Designing a minibinder against CGI121

The target was CGI121 from Komagataella, a subunit of the EKC/KEOPS complex that modifies transfer RNA.

Target sequence: MTTLVLPQFPETKILIAQYQNVKNARTIREELIKGNLQFNYAFINAETVASETHLNSAIYRTLINHKNKTMKAKTLHSELIFNLSPFKNIMDAFKKFGIADECSNIIVVRISGDGETEPEIGNLDSVVEGERTEEPIGLHCSTALVKKIFKLNGLRDDLDLSTLISGSIQLR

The 67-residue starting binder: NALEFMEMQAQRFVRIVKQLVDNAKDDEEFDGVKKLIKKYRKPKNPEYRRELERLLKELDERRREFQ

This is the structural model for those sequences.
């Protein structure tokens, strides 16, 4: 797990965790839909995240949009999932990049603002039935899936997908 | 700085697209680059929008020269 504070956002704390062999993705999705505050995280399909650069690009865009009051989604965690995607439709972003019933590898992000109680990793470990891991971000990425989503099919095989994906979300 | 990081990623994307335009050599590559530019050619930033539109025109011009 990683905890970080960006110098430009000193009141904001970011928790990043990864889980494998997740058994309860459907339950997590159901609790998110109910608005259960114990599940107040961004639960991300690990197959859709190409790299640490991709994830960081989406986090930075989210924090900038929040500061500038230009978010499209209602919450920071929903905005993060939207900003991982090339979509202009928020629901399409949730369907493709958010946790799905069959997900077994997930990335979980918590963005805690000023005055918010910082969630502990113990709570997250208690709601995710899976193994917390320290693998590189992007290890579980499906290259075929992200190429289709980001319209990178038919291009040279030696392209830097992480760079193309990370840049494209800034241009959306 | 987050703003500089995000700007760098956008600039690198456009730079790669320009390389793809300059190096496309068959119908599949021209089609692929065209689809990529059309997907992302309308960013809010007018400088990037103008550059991507210029690259699309350049791609079409290069394709005609290869026919």
């Amino acid at each position: 797990m990683t905890t970080l504070v960006l110098p430009q956002f000193p009141e904001t704390k970011i928790l990043i965790a990864q889980y494998q062999n997740v058994k309860n993705a459907r339950t997590i999705r159901e609790e998110l839909i109910k608005g259960n505050l114990q599940f107040n995280y961004a639960f991300i399909n690990a197959e859709t995240v190409a790299s640490e650069t991709h994830l960081n690009s989406a986090i930075y865009r989210t924090l900038i949009n929040h500061k500038n009051k230009t978010m499209k989604a209602k919450t920071l965690h929903s905005e993060l999932i939207f900003n991982l995607s090339p979509f202009k439709n928020i629901m399409d972003a949730f369907k493709k990049f958010g946790i799905a019933d069959e997900c077994s590898n997930i990335i979980v992000v918590r963005i805690s603002g000023d005055g918010e109680t910082e969630p502990e990793i113990g709570n997250l470990d208690s709601v995710v039935e899976g193994e917390r891991t320290e693998e590189p971000i992007g290890l579980h990425c499906s290259t075929a899936l992200v190429k289709k989503i980001f319209k990178l099919n038919g291009l040279r095989d030696d392209l830097d997908l992480s760079t193309l994906i990370s840049g494209s979300i800034q241009l959306r | 700085n987050a703003l500089e990081f995000m700007e760098m990623q956008a600039q690198r994307f456009v730079r790669i697209v320009k390389q793809l335009v300059d190096n496309a050599k068959d119908d599949e590559e021209f089609d692929g680059v065209k689809k990529l530019i059309k997907k992302y050619r309308k960013p809010k930033n007018p400088e990037y929008r103008r550059e991507l539109e210029r690259l699309l025109k350049e791609l079409d011009e290069r394709r005609r020269e290869f026919q």

The target's site comprised helical residues from Thr53 to Tyr60 and from Thr163 to Leu171, with loop residues including Lys151, Leu152, Leu155 and Leu159. All structures and binding effects here were predictions from modelled interfaces, and none was measured. Each candidate was made from, and compared with, the best design so far, called the working design. Edits always refer to the binder.

Candidate 1. Q9H, F13H, E28Y and P43M together gave a far lower predicted affinity, and no reliable pose emerged. The binder's Phe13, in helix 1, had rested on target Leu164, Gly167, Ser168 and Leu171. Polar histidine may have suited that largely nonpolar patch poorly, but four simultaneous edits left the cause open.

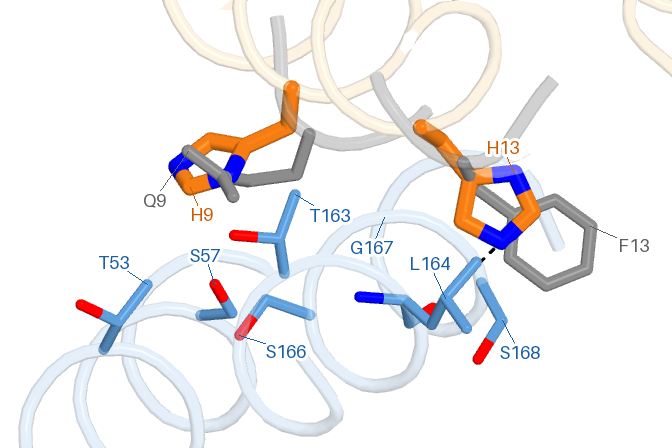
F13H and Q9H near target Ser166, Gly167 and Leu171, with old side chains gray, new ones orange and target residues blue. Each close-up shows one of several predicted models, with close polar atoms joined by dashes; the text follows the consensus of the predictions, so the two can differ.

Candidate 2. With L36F and K39R in helix 2, the design was predicted to bind more weakly. Phe36 extended the leucine's contact with target Leu152 to Leu155 and Leu164, while Arg39 reached target Pro86 but brought its positive charge close to Lys151. Crowding or repulsion could have outweighed the added packing.

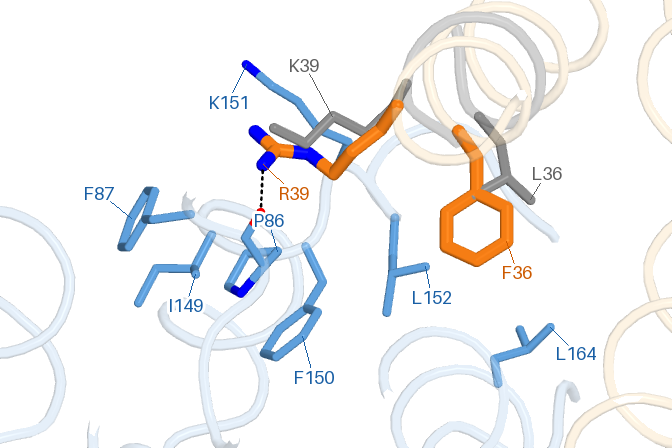
L36F and K39R beside target Pro86, Lys151 and Leu152.

Candidate 3. L3R, V14T, E29M and L36K scored far below the working design, and the binder could not be placed with confidence. Its Leu3 had touched target Ile64, and its Leu36 target Leu152. Putting charges at two hydrophobic contacts was a plausible cause, though neither was tested alone.

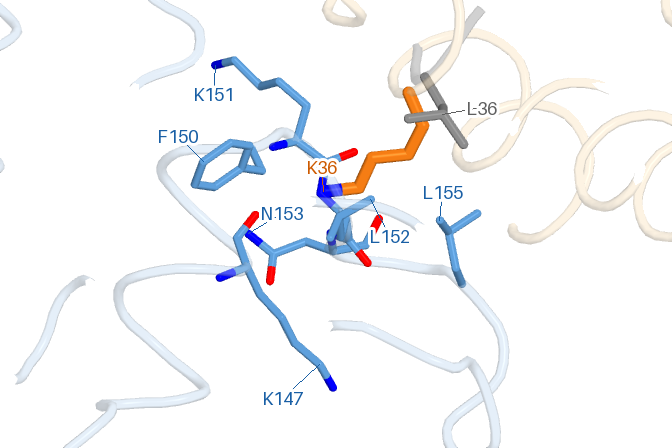
L36K, overlaid on the earlier pose, near target Lys151, Leu152 and Leu155.

Candidate 4. M6K was expected to reduce affinity sharply. In helix 1, Met6 had lain against target Tyr60, Arg61, Ile64 and Gln170. Lysine kept only the Gln170 packing and sat near the like-charged Arg61, suggesting that a positive charge was unwelcome here.

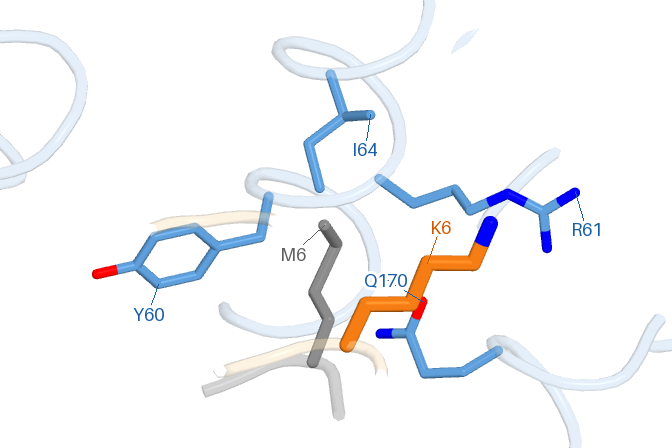
M6K among target Tyr60, Arg61, Ile64 and Gln170.

Candidate 5. I16F, further along helix 1, lowered predicted affinity. Isoleucine had met target Thr163 and Leu164; phenylalanine kept Leu164 but exchanged Thr163 for Leu159 and Asp160. The ring was probably too bulky for the original niche.

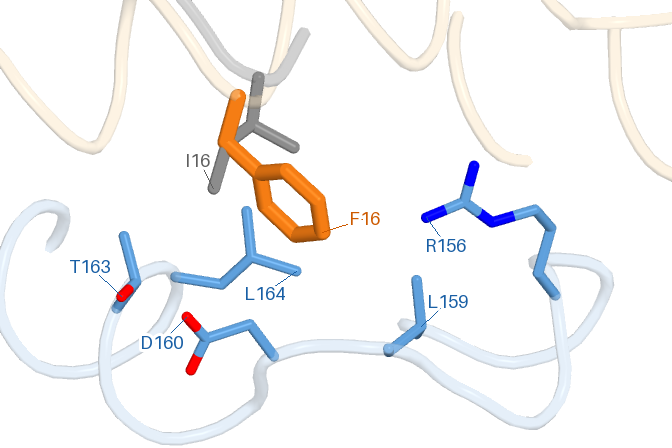
I16F with target Leu159, Asp160, Thr163 and Leu164.

Candidate 6. A10S scored about level with the working design and was not kept. Serine leaned on target Leu171 as alanine had, so this helix 1 position apparently tolerated a small polar group.

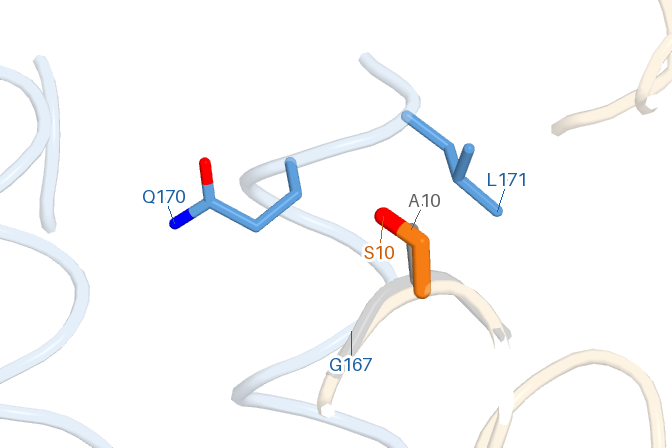
A10S facing target Gly167, Gln170 and Leu171.

Candidate 7. The Q9L variant was predicted to bind more tightly and became the working design. Leucine preserved the glutamine's contact with target Ser166 and added Thr53. It likely covered the nonpolar parts of these side chains without the cost of burying an amide.

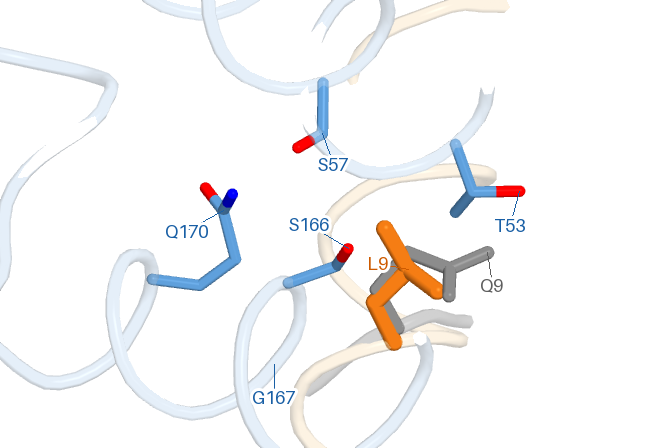
Q9L near target Thr53, Ser57 and Ser166.

Candidate 8. For L20F, in helix 1, predicted affinity was lower. Phenylalanine retained target Leu155 and Leu159 and also reached Leu164. The contacts did not explain the loss, though the rigid ring may have fitted less comfortably.

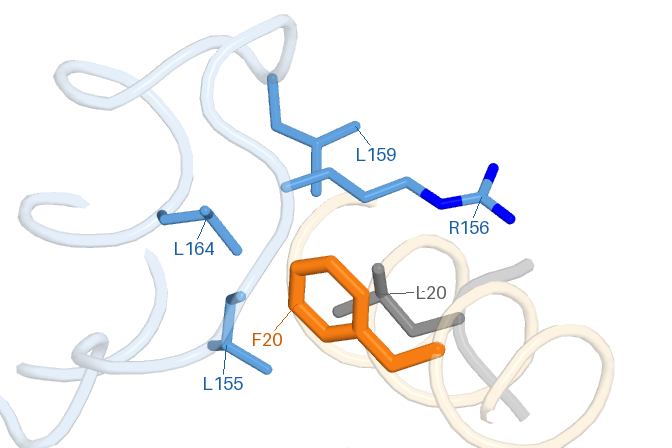
L20F among target Leu155, Leu159 and Leu164.

Candidate 9. F5Y left predicted affinity essentially unchanged, so Phe5 stayed in helix 1. Both rings lay against target Ser57 and Tyr60, and the added hydroxyl brought no evident benefit.

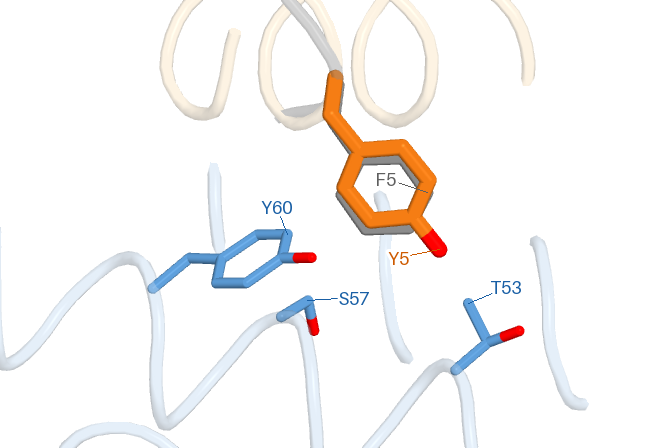
F5Y beside target Ser57 and Tyr60.

Candidate 10. Combining L3I, R12M, F13N and P43H was expected to reduce affinity greatly, and yielded no trustworthy pose. Asparagine removed the binder's ring from the target patch between Leu164 and Leu171. As in candidate 1, this was a likely cause, but position 43 had again changed too.

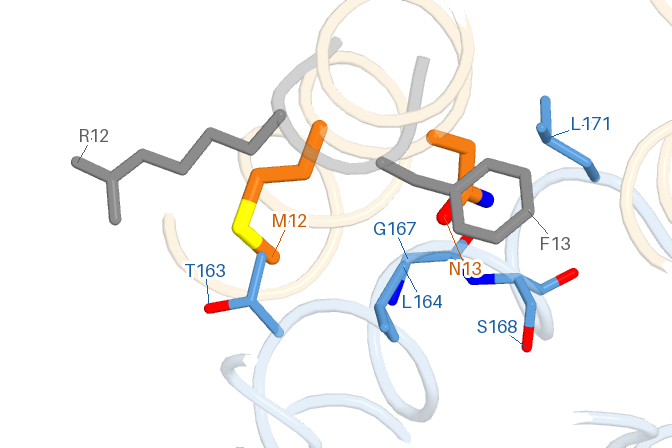
F13N and R12M, superimposed on the earlier pose, near target Thr163, Leu164 and Leu171.

Candidate 11. R12L made little difference to predicted affinity and was set aside. In the starting model, the binder's Arg12 had formed a salt bridge with target Asp160, but in the working design it simply rested on Thr163. Leucine did the same, so the charge seemed dispensable.

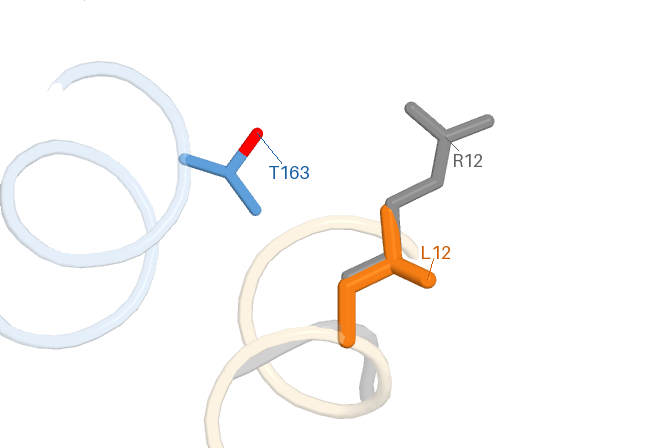
R12L next to target Thr163.

Candidate 12. With A10G, binding was predicted to be weaker. Alanine's methyl group had pressed on target Leu171, whereas glycine only grazed Gly167, Gln170 and Leu171. Since serine had been tolerated, a small side chain seemed useful for packing, helix stability or both.

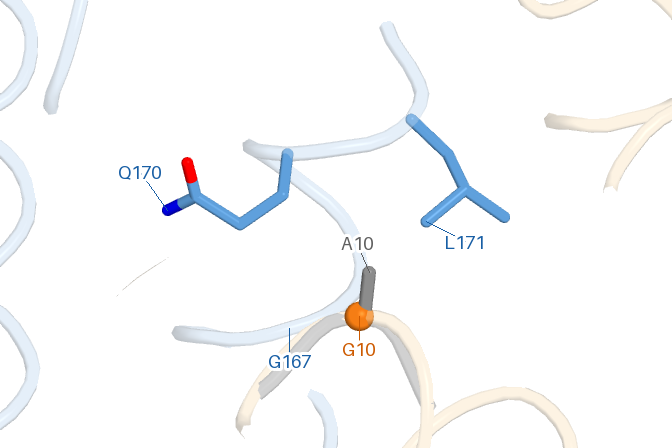
A10G opposite target Gly167, Gln170 and Leu171.

Candidate 13. A2M, F13H, I16M and L20F together scored far below the working design. His13 kept the phenylalanine's partners and even hydrogen-bonded to the backbone of target Leu164. Met16 added target Asp160, while Met2 lost a backbone hydrogen bond to target Gln8. L20F had already been unfavorable alone, so the drop could not be assigned solely to the more polar ring at 13.

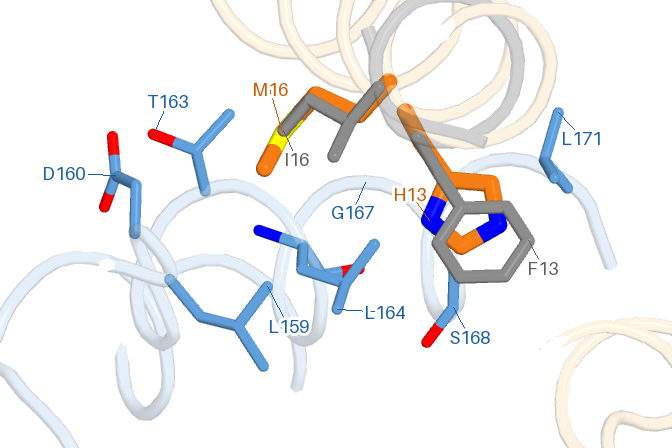
F13H and I16M near target Asp160, Thr163, Leu164 and Leu171.

Candidate 14. M6G, I16V, K39R and P43T raised predicted affinity, and all four were carried forward. Arg39 and the loop residue Thr43 kept their predecessors' packing and added hydrogen bonds to the backbones of target Lys151 and Leu171, respectively. Val16 still met target Thr163 and Leu164, while Gly6 gave up most of methionine's contacts. The new bonds may have helped, although no edit was isolated. Tolerance of glycine also suggested that Lys6 had suffered more from charge than from lost packing.

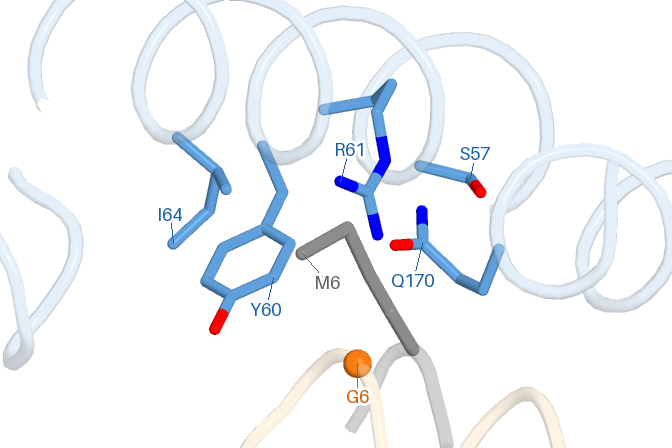
M6G near target Tyr60, Arg61, Ile64 and Gln170.

Candidate 15. E4S with G6A scored about the same as the working design, and neither was retained. In the binder's opening loop, Ser4 lost glutamate's hydrogen bond to target Tyr60, while Ala6 made firmer contact with Tyr60 and Gln170. The effects may have cancelled, or both been small.

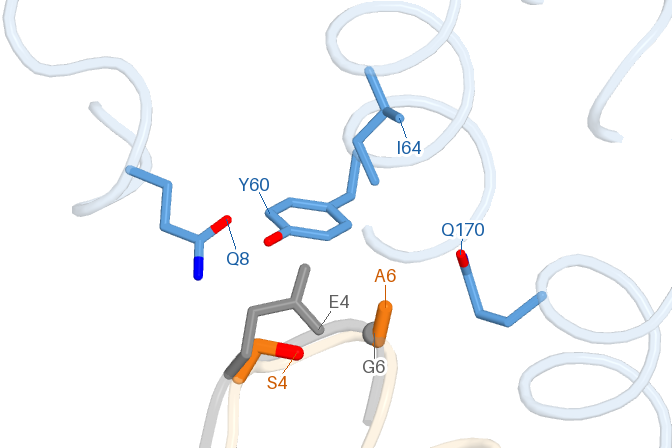
G6A and E4S around target Gln8, Tyr60 and Gln170.

Candidate 16. Predicted affinity was lower with R12Q, E29Q, L36F and R39E. Glu39 formed a salt bridge with target Lys151 but lost arginine's hydrogen bond to its backbone. Phe36 again pressed on target Leu152, Leu155 and Leu164, and both glutamines stayed peripheral. Complementary charge and extra packing were not enough in this combination.

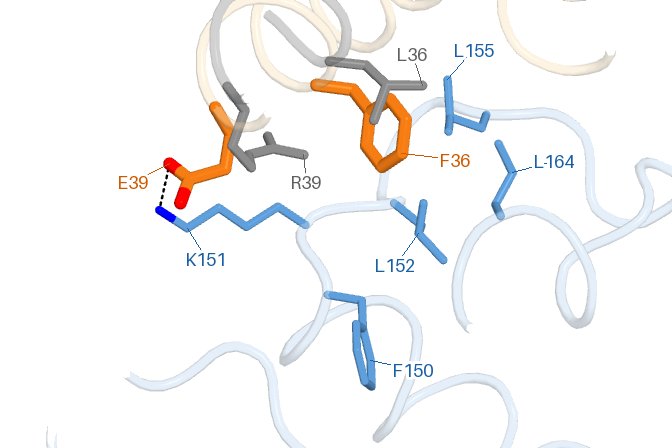
L36F and R39E by target Lys151, Leu152, Leu155 and Leu164.

Candidate 17. E4T and Y48F were expected to enhance affinity, and both entered the working design. Thr4 gave up the hydrogen bond to target Tyr60 and only brushed it. In helix 3, Phe48 met target Leu171 as tyrosine had, and the binder's Tyr40 now joined it. A more hydrophobic enclosure of Leu171 was a possible explanation, though the edits were not separated.

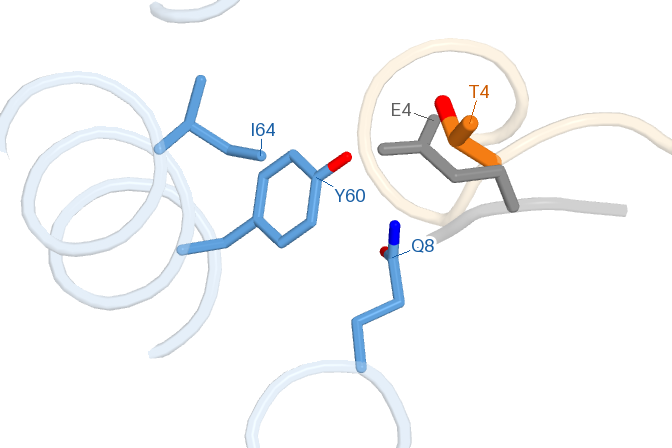
E4T near target Gln8, Tyr60 and Ile64.

Candidate 18. A design carrying L9Q, R12Y, G32R and R39K was predicted to bind more weakly. Gln9 loosened leucine's packing on target Ser57, Ser166 and Gln170, and Lys39 lost the hydrogen bond to target Lys151. Arg32 gained one to the backbone of target Asn153, while Tyr12 scarcely reached Thr163. Reversing the favorable edit of candidate 7 probably contributed.

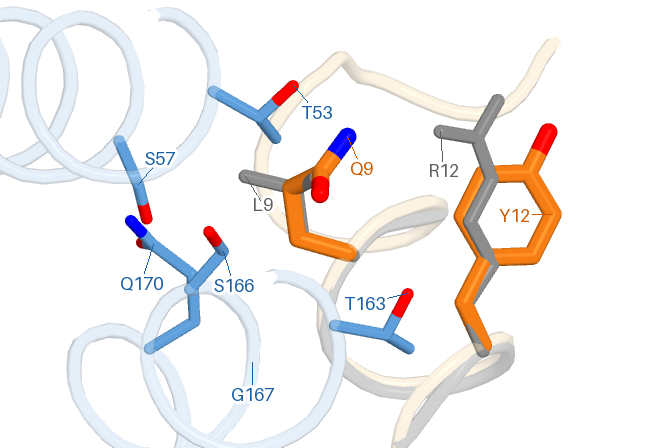
L9Q and R12Y near target Ser57, Thr163, Ser166 and Gln170.

Candidate 17 was the best overall, with a confidently modelled interface and a predicted affinity far higher than the start. It carried E4T, M6G, Q9L, I16V, K39R, P43T and Y48F.

Final sequence: NALTFGEMLAQRFVRVVKQLVDNAKDDEEFDGVKKLIKRYRKTKNPEFRRELERLLKELDERRREFQ

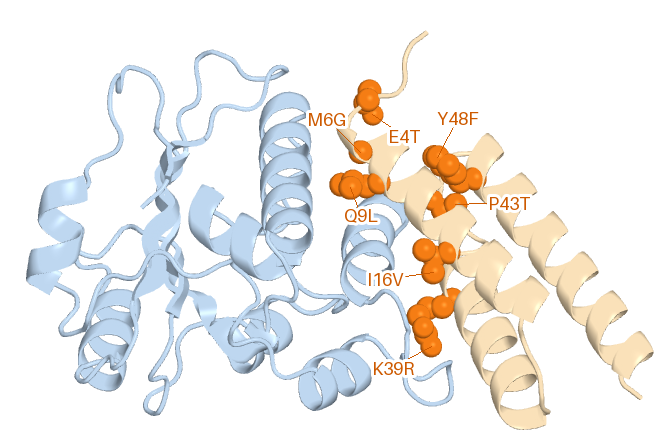
The final complex, with target pale blue, binder pale orange and side chains differing from the start as orange spheres.

For this target, the predictions favored a largely hydrophobic face on binder helix 1: an aromatic ring at 5 against target Tyr60, leucine at 9 against Ser166, alanine or serine at 10 against Leu171, and phenylalanine at 13 over Leu164 and Gly167. Positions 16 and 20 suited aliphatic side chains, facing target Thr163 and Leu159 respectively. Binder Tyr40, Thr43 and Phe48 gathered around target Leu171, while Arg39 and Thr43 supplied hydrogen bonds to the target backbone, although these features were never tested singly.

The predictions argued against lysine at 6, glycine at 10 and phenylalanine at 16 or 20. Polar replacements at 13, and phenylalanine or lysine at 36, were also suspect, but appeared only alongside other edits. Additional contacts alone did not reliably raise predicted affinity.